# An antibody Fv against bacterial Immunity protein 53

The target was Immunity protein 53, a bacterial protein, or possibly one domain of it. Its site combined a helical face, neighboring strands and two loop regions, one at the C terminus.

Target sequence: MKNFQWLENWYESHHDGDWEHTYGIRIETIDNPGWKIEIDIAETKFENLEQIFCLIENNENDWHGIEIKNKKYTAVGDIKKLDFLIGKFRNIISTFSKKIIVAFEE

Starting Fv: VH: QVQLQQSAAELARPGASVKMSCKASGYTLNIFLDHWIKQRPGQGLEWIGYIVMQFGVIEYNQKFRDKTTLTADKSSSTAYMQLSSLTSEDSAVYYCARMNLLNPAGTYWGQGTLVTVSA VL: QAVVTQESALTTSPGETVTLTCRSSTGAVTDENEANWVQEKPDHLFTGLIGGTRTRLPGVPARFSGSLIGDKAALTITGAQTEDEAIYFCALNYDGRLVFGGGTKLTVL

The predicted pose of the binder on its target:
């Protein structure tokens, strides 16, 4: 579970005495069966990300969906997808932690 | 449906610069990577880099770092690529291709921009 | 430096099933490589087919499917049609960097 340990470290880096009292991470089972993960991104540099929910369904045992809305990363997937869904969040953090080269026209 | 419209063919002399565009149409709130890809006549495809215009994040292929400059105008959904110090090796068709960062389901391709460098 | 390798050419017939493969020089292809398949037709018309190893772009015919077979990514065309004659490229993702294969020319006779 390489991405789960990464998530532990990410949470450790973001607790400051205030954030963790209002925001957090929720992982739960869902009725499909499968997993749901919710990660608050409020007061992070990603807080204004938006992603329309899109279900990718290859078959009954291989599906997932990801949404970013209301300053929250919400992801769902089949029973084998927990580490995968964490990995998608890690991909966001990794992409937006890269050094920004001046990109915009004036 | 996402559609990518690229700017017209360019004819340029060695040592000049050209700037091409890739305009996306279709409404979306998704996070996209806009890749740029080079194809010389009779050759395969070379990845140049990408831009995430929502956040101004850029990654270059090291081979093209000194040749190319990627920029964007977020308000018009347009990505740009500038080629500098042109040589005959830069004569190619250049493509933009858009990929969803979180839910990849393939890529949407522009029609390409032909750049011809001649004396 | 990764090299991505594809068959240079394959021949099939209408109605047949054909499988194109995509190999990485760095080891087995996994879902982390997010194999991406694109079709090139004359004149330089590129159409995306598959991404994330197996997910079709909306509007792509169901006869196209993506998978991992052994240590390679694969594009399978089930019931090939004459309009499927084209060049097919795969691309593999290495930490955000794409590497394209050399392309496979598919002939449908």
């Amino acid at each position: 579970m390489k991405n789960f340990q990464w998530l532990e470290n990410w949470y450790e880096s973001h607790h400051d005495g205030d954030w963790e009292h209002t925001y957090g991470i929720r992982i739960e089972t869902i009725d499909n069966p499968g997993w749901k993960i919710e990660i608050d991104i409020a007061e992070t540099k990603f807080e204004n990300l938006e992603q329309i929910f899109c279900l990718i369904e290859n078959n009954e045992n291989d599906w997932h969906g990801i949404e970013i809305k209301n300053k929250k990363y919400t992801a769902v997937g089949d029973i084998k997808k927990l580490d995968f869904l964490i990995g998608k969040f890690r991909n966001i953090i990794s992409t937006f932690s890269k050094k920004i080269i001046v990109a915009f026209e004036e | 449906q996402v559609q990518l419209q690229q700017s017209a063919a360019e004819l340029a002399r060695p040592g000049a610069s050209v700037k091409m565009s890739c305009k996306a149409s279709g409404y979306t709130l998704n996070i996209f990577l806009d890749h740029w890809i080079k194809q010389r006549p009779g050759q395969g495809l070379e990845w140049i880099g990408y831009i995430v215009m929502q956040f101004g994040v850029i990654e270059y292929n090291q081979k093209f770092r000194d040749k190319t400059t990627l920029t964007a105008d977020k308000s018009s959904s347009t990505a740009y690529m500038q080629l500098s110090s042109l040589t005959s090796e830069d004569s190619a068709v250049y493509y933009c291709a858009r990929m969803n960062l979180l839910n990849p389901a393939g890529t949407y391709w522009g029609q390409g921009t032909l750049v011809t460098v001649s004396a | 430096q990764a090299v991505v390798t594809q068959e240079s050419a394959l021949t099939t017939s209408p109605g047949e099933t054909v499988t194109l493969t995509c190999r990485s020089s760095t080891g087995a292809v996994t879902d982390e490589n997010e194999a991406n398949w694109v079709q090139e037709k004359p004149d330089h018309l590129f159409t995306g087919l598959i991404g994330g190893t197996r997910t079709r772009l909306p509007g792509v015919p169901a006869r196209f499917s993506g998978s991992l077979i052994g240590d390679k990514a694969a594009l399978t065309i089930t019931g090939a049609q004459t309009e499927d004659e084209a060049i097919y490229f795969c691309a593999l993702n290495y930490d955000g960097r794409l590497v394209f294969g050399g392309g496979t020319k598919l002939t449908v006779l």

Binder residues are marked HC (heavy chain) or LC (light chain) and numbered sequentially along each; unmarked residues belong to the target. All structures and binding changes were computed, and none was checked experimentally. Each design was built on, and compared with, the best design so far.

## The edges of the site

The first design, HC Gly56→Asp with LC Thr55→Ile, was predicted to be neutral. In CDR-H2, aspartate packed on Phe104, which glycine had only grazed, while in CDR-L2 isoleucine kept the contact with Ile56. Framework hydrogen bonds to Glu105 were lost, possibly offsetting any gain.

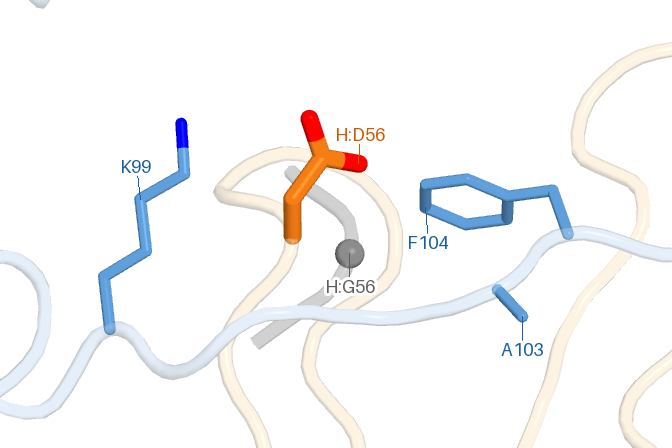
HC Gly56→Asp near Ala103 and Phe104, with old side chains in gray, new ones in orange and target residues in blue. Each close-up shows one of several predicted models, with close polar atoms joined by dashes; the discussion ignores those that don't recur across predictions.

HC Pro104→Val with LC Arg54→Lys was computed to make little difference. Valine, like proline, made only marginal contact from CDR-H3. Lysine traded packing on Asn58 for a salt bridge with Asp62, and the same framework bonds disappeared.

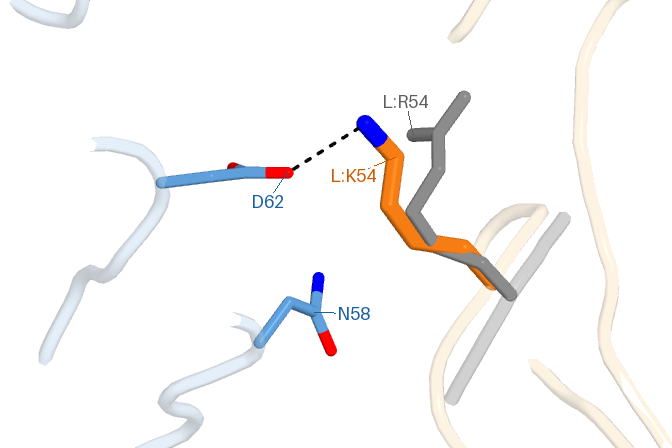
LC Arg54→Lys with Asn58 and Asp62.

Pairing HC Leu29→Arg with LC Thr55→Trp was predicted to be tolerated, without benefit. In CDR-H1, arginine exchanged packing on Ile52 for a salt bridge with Glu50, and tryptophan extended from Ile56 to His64 and Phe84. Hydrogen bonds to Lys88 and Lys98 were lost elsewhere.

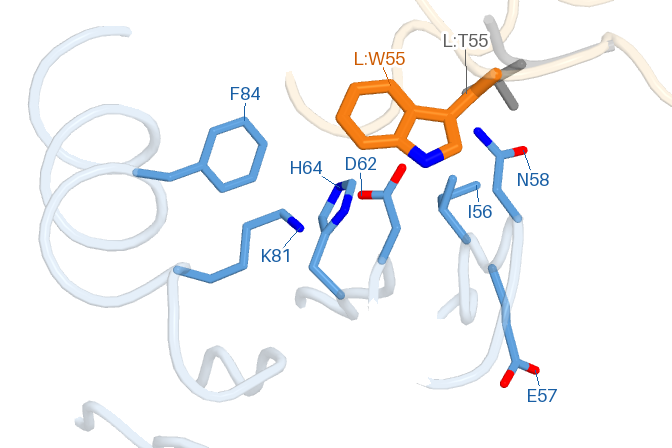
LC Thr55→Trp with Ile56, His64 and Phe84.

HC Tyr50→Gln with HC Asn103→Met was computed to be unfavorable. Methionine reached beyond Ile56 to Cys54, Leu55, His64 and Ile66, but the shorter glutamine lost tyrosine's hydrogen bond to Lys98. Broader packing evidently did not ensure a better design.

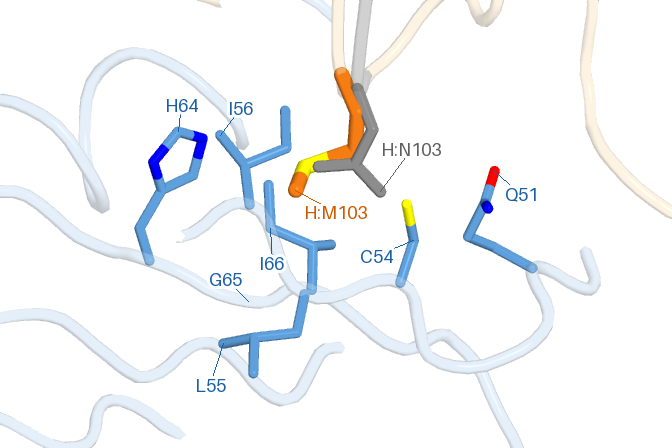
HC Asn103→Met with Cys54, Ile56 and Ile66.

## The loop around Gln51

HC Asn30→Arg with HC Gly56→Ile was predicted to be severely damaging. Asparagine had hydrogen-bonded to Gln51 and the Ile52 backbone. Both replacements added bulk, but no reliable complex emerged to show which was responsible.

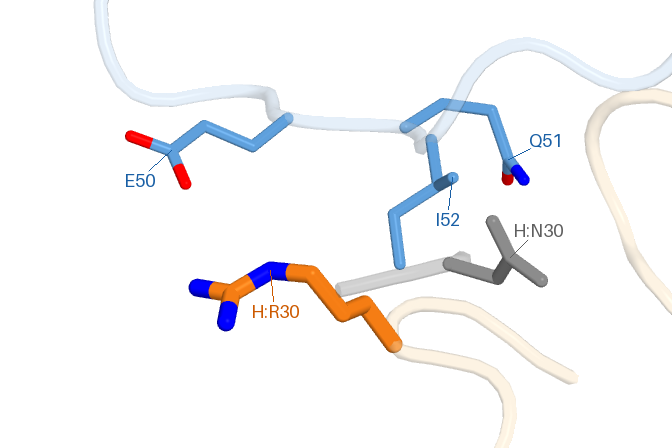
HC Asn30→Arg near Gln51 and Ile52.

For HC Ile31→Trp with HC Val57→Met, the prediction was strongly deleterious. The original residues had packed on Leu49 and Phe96, respectively. Larger side chains may have crowded this hydrophobic patch, although the binding mode was too uncertain to tell.

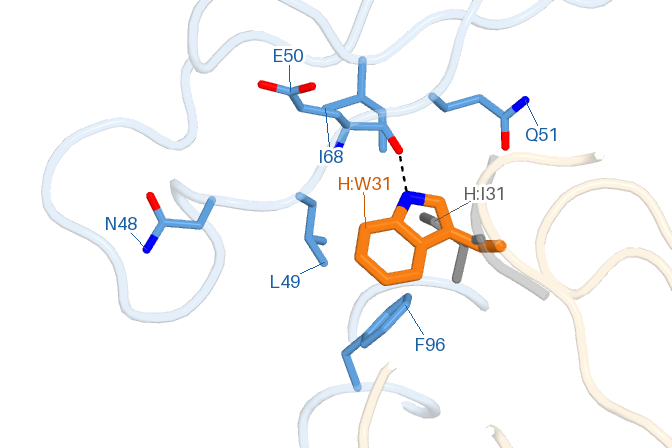
HC Ile31→Trp near Leu49 and Phe96.

HC Leu29→Lys with HC Asn30→Asp was computed to be highly favorable and became the best design so far. Lysine gave up Ile52 packing for a salt bridge with Glu50, while aspartate, similar in shape to asparagine, preserved the bonds to Gln51 and Ile52. HC Leu101 gained contact with Ile92. Since arginine had formed the same bridge in a neutral design, that bridge alone may not explain the gain.

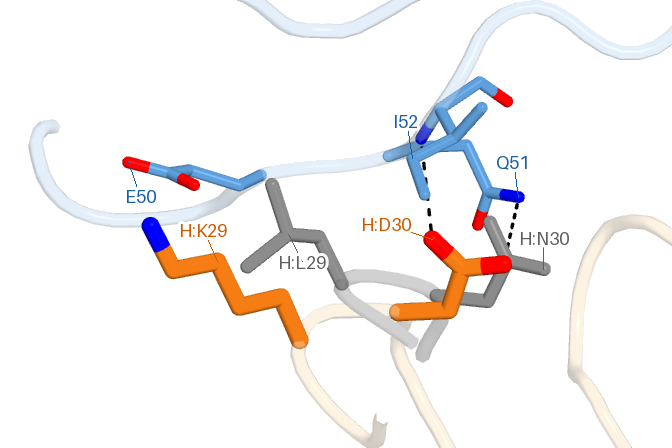
HC Leu29→Lys and HC Asn30→Asp with Glu50, Gln51 and Ile52.

## The helix around Ile92 and its flanking loops

On this new background, HC Ile58→Leu with HC Leu101→Met was predicted to be very damaging. Leucine packed on Ile100 and Val102 where isoleucine had made little contact, and methionine added Thr95 to Ile92. HC Asn103 replaced HC Pro104 against Ile56. These contacts did not account for the decline.

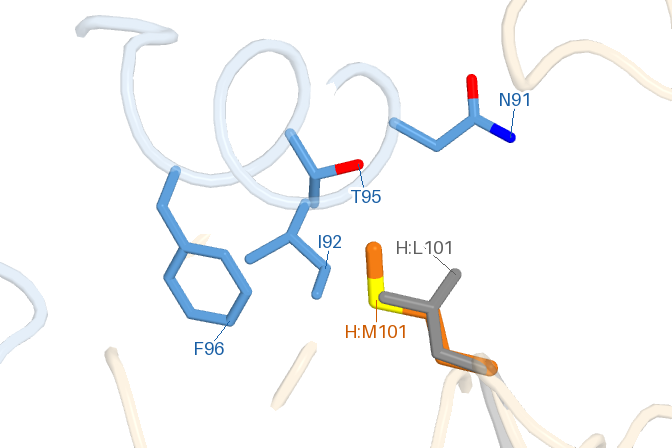
HC Leu101→Met with Ile92 and Thr95.

Combining HC Tyr50→Gln with HC Glu59→Gln was computed to be highly unfavorable. Both original residues had held Lys98, by a hydrogen bond and a salt bridge, respectively. Removing the aromatic ring and the charge together may have undermined that anchor, but the complex could not be modeled confidently.

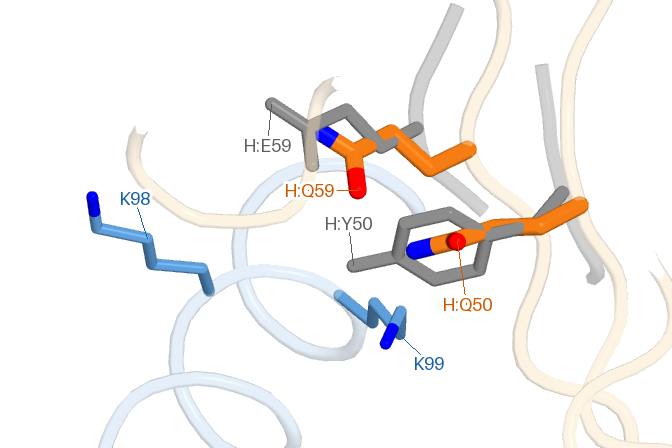
HC Tyr50→Gln and HC Glu59→Gln near Lys98 and Lys99.

A neutral outcome was predicted for HC Phe55→Tyr with HC Ile58→Thr, and neither swap was retained. Tyrosine kept the ring against Leu49 and Phe96 and added a hydrogen bond to the Glu50 backbone. Threonine remained peripheral, and LC Asp95 lost its backbone bond to Lys98.

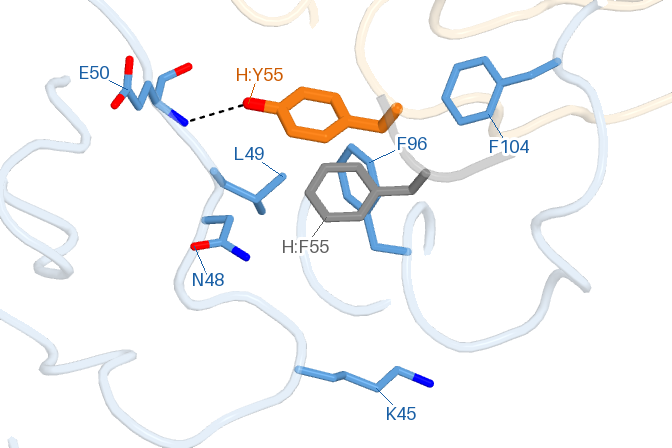
HC Phe55→Tyr with Leu49, Glu50 and Phe96.

HC Ile31→Thr with LC Asp95→Ser was predicted to be strongly deleterious. Isoleucine had covered Leu49 and Phe96, and the CDR-L3 aspartate had bonded through its backbone to Lys98. Smaller, polar threonine plausibly suited the hydrophobic patch less well, though no dependable structure supported this.

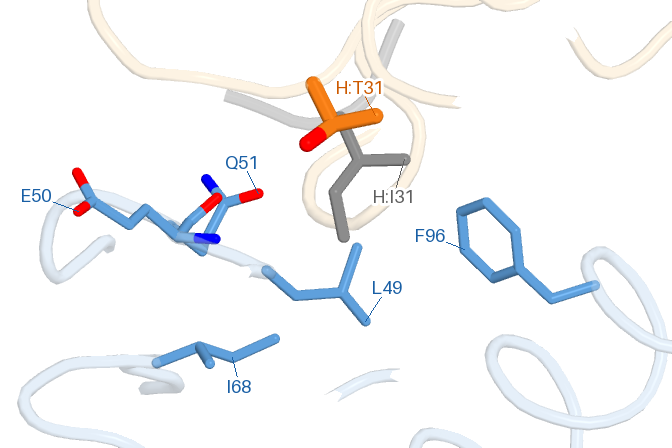
HC Ile31→Thr near Leu49 and Phe96, laid onto the earlier design's pose.

The design carrying HC Tyr50→Asn and HC Leu102→Ala was computed to be very unfavorable. Asparagine lost the bond to Lys98. Alanine retained Gln51 but no longer reached Ile66, Lys88 or Ile92, probably leaving a largely hydrophobic pocket underfilled. Either loss could have contributed.

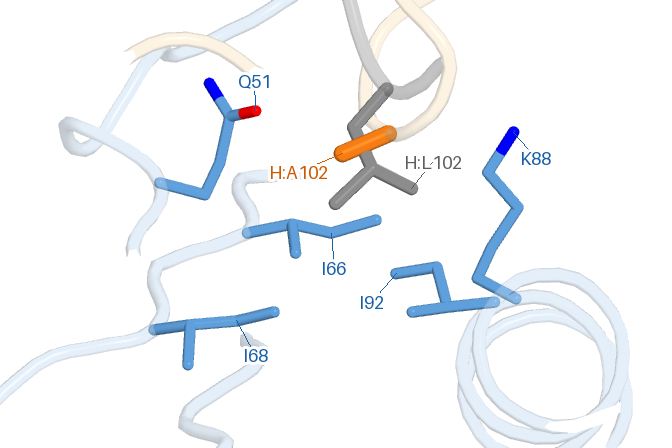
HC Leu102→Ala with Gln51, Ile66, Lys88 and Ile92.

HC Phe55→Tyr with LC Gly96→Asn was predicted to be advantageous, and both swaps were carried forward. Tyrosine again added its bond to the Glu50 backbone. Where glycine had only skirted Lys98, asparagine hydrogen-bonded to Asn91 and Thr95, suiting the helix's polar edge. The earlier neutral tyrosine design suggested a role for asparagine, although that design had also altered HC Ile58.

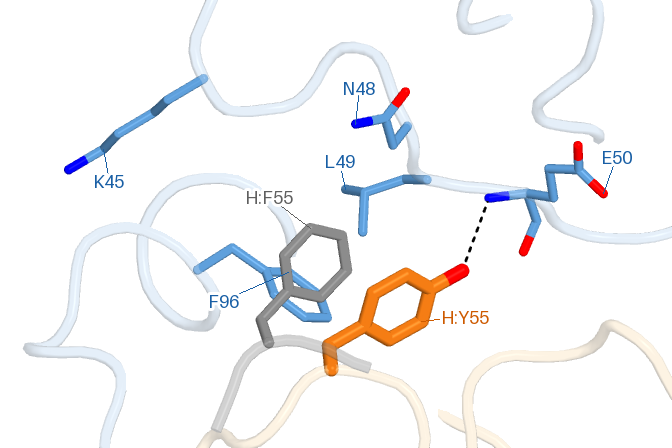
HC Phe55→Tyr with Leu49, Glu50 and Phe96.

## The helical face and C-terminal tail

HC Thr107→Gln with LC Asp31→Met was computed to be favorable, making this the best design so far. Neither residue at HC position 107 held a stable target contact. In CDR-L1, methionine packed on Phe84 as aspartate had. A nonpolar side chain may better suit that ring, but the swaps were not tested separately.

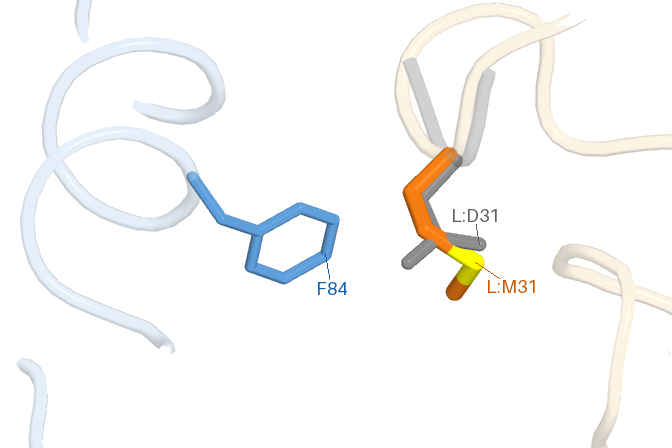
LC Asp31→Met with Phe84.

HC Gly56→Asp with HC Glu59→Asp was predicted to be tolerated, with no net gain. Position 56 lost its backbone hydrogen bond with Val102. At position 59, aspartate formed a salt bridge with Lys98, which glutamate had by then stopped engaging, so the effects may have canceled.

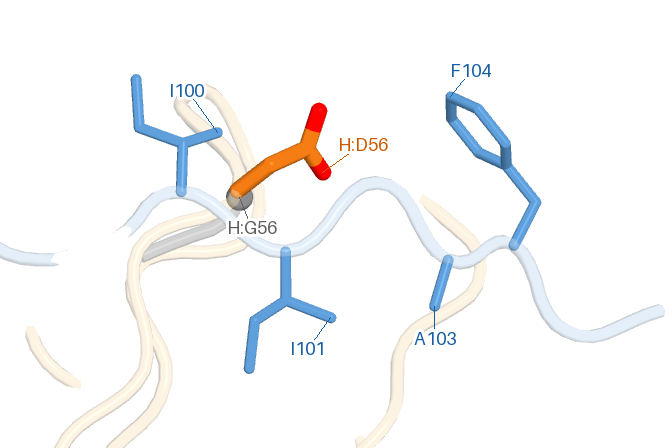
HC Gly56→Asp near Ile101 and Phe104.

The prediction for HC Ile58→Phe with HC Leu102→Tyr was severely deleterious. Phenylalanine touched Ile101 but lost isoleucine's backbone bond with Ile100 and packing on Val102. Tyrosine bonded to the Lys88 backbone and kept most of leucine's contacts, except Ile68. Either ring may have fitted poorly.

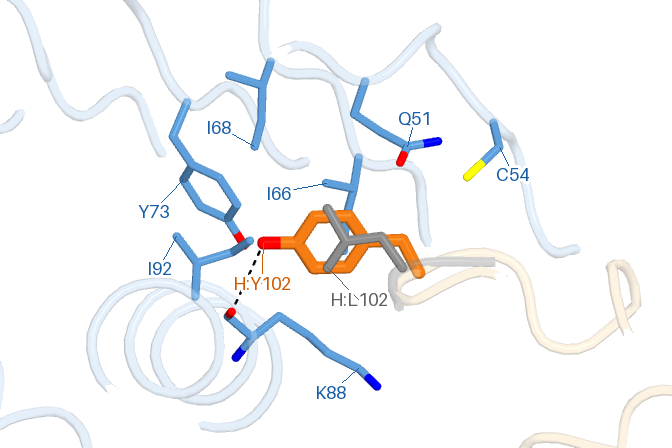
HC Leu102→Tyr with Ile66, Ile68, Lys88 and Ile92.

Shortening two CDR-L1 side chains, LC Glu32→Asp and LC Glu34→Asp, was predicted to be neutral. The first lost a hydrogen bond to Asn3 and stayed near the like-charged Asp83; the second lost its salt bridge with Lys88. These polar contacts therefore seemed dispensable.

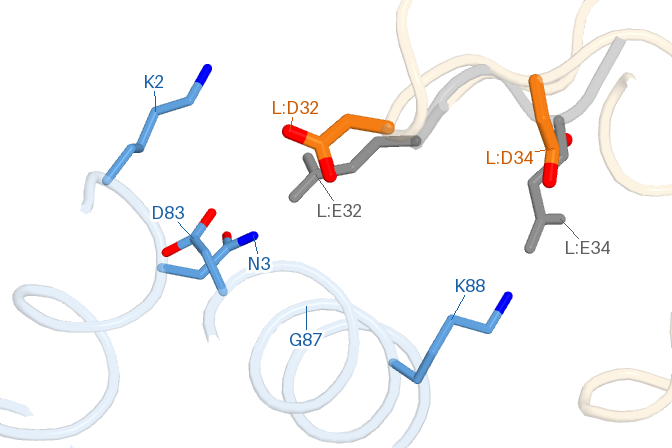
LC Glu32→Asp and LC Glu34→Asp with Asn3, Asp83 and Lys88.

HC Val57→Leu with HC Leu101→Trp was computed to be unfavorable. Leucine stayed on Phe96, while tryptophan spread from Ile92 to Asn91, Thr95 and Phe96 and hydrogen-bonded to Asn91. However, HC Lys29, Ile31 and Tyr55 lost contacts with Ile52, Phe96 and the Glu50 backbone, respectively, suggesting that added bulk displaced neighboring loops.

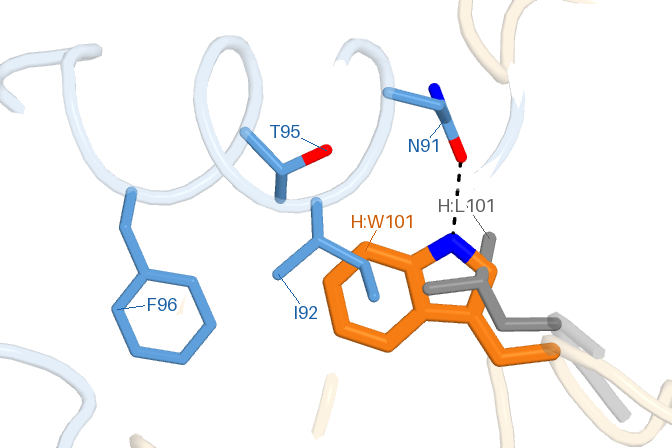
HC Leu101→Trp with Asn91, Ile92, Thr95 and Phe96.

## The complete interface

The best design overall carried HC Leu29→Lys, Asn30→Asp, Phe55→Tyr and Thr107→Gln, with LC Asp31→Met and Gly96→Asn. It was predicted to be far more favorable than the start, with a confidently modeled interface.

Final Fv: VH: QVQLQQSAAELARPGASVKMSCKASGYTKDIFLDHWIKQRPGQGLEWIGYIVMQYGVIEYNQKFRDKTTLTADKSSSTAYMQLSSLTSEDSAVYYCARMNLLNPAGQYWGQGTLVTVSA VL: QAVVTQESALTTSPGETVTLTCRSSTGAVTMENEANWVQEKPDHLFTGLIGGTRTRLPGVPARFSGSLIGDKAALTITGAQTEDEAIYFCALNYDNRLVFGGGTKLTVL

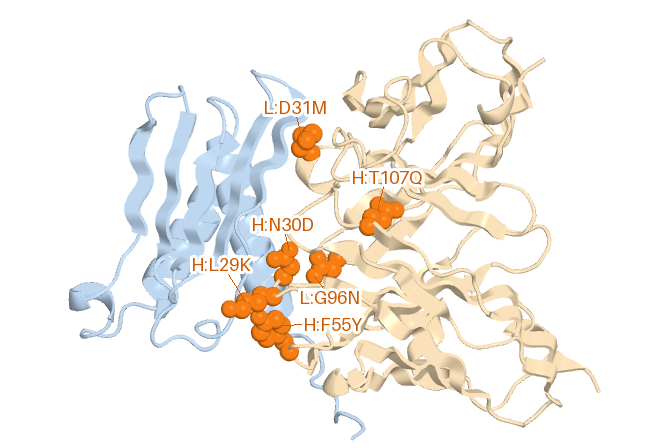
The final complex, with the target in pale blue, the binder in pale orange and changed side chains as orange spheres.

Because swaps came in pairs, individual preferences remained inferences. The predictions favored a hydrophobic core of moderate bulk: HC Leu102 among Ile66, Ile68 and Ile92, HC Leu101 on Ile92, and HC Ile31, Val57 and an aromatic HC Tyr55 around Phe96. Around it, they favored HC Lys29 opposite Glu50, a short hydrogen-bonding HC Asp30 at Gln51, LC Asn96 against Asn91 and Thr95, and nonpolar LC Met31 on Phe84. HC Gly56, HC Ile58 and the framework held the target's tail, partly through backbone bonds.

Designs that enlarged HC positions 30, 31, 57 or 101, resized HC Leu102, made HC Ile31 polar or replaced HC Tyr50 were all disfavored, although that tyrosine made no steady contact in the final model. CDR-L2 and the CDR-L1 glutamates appeared more permissive. Extra contacts were an unreliable guide: the predictions favored adding complementary chemistry while preserving the core's fit.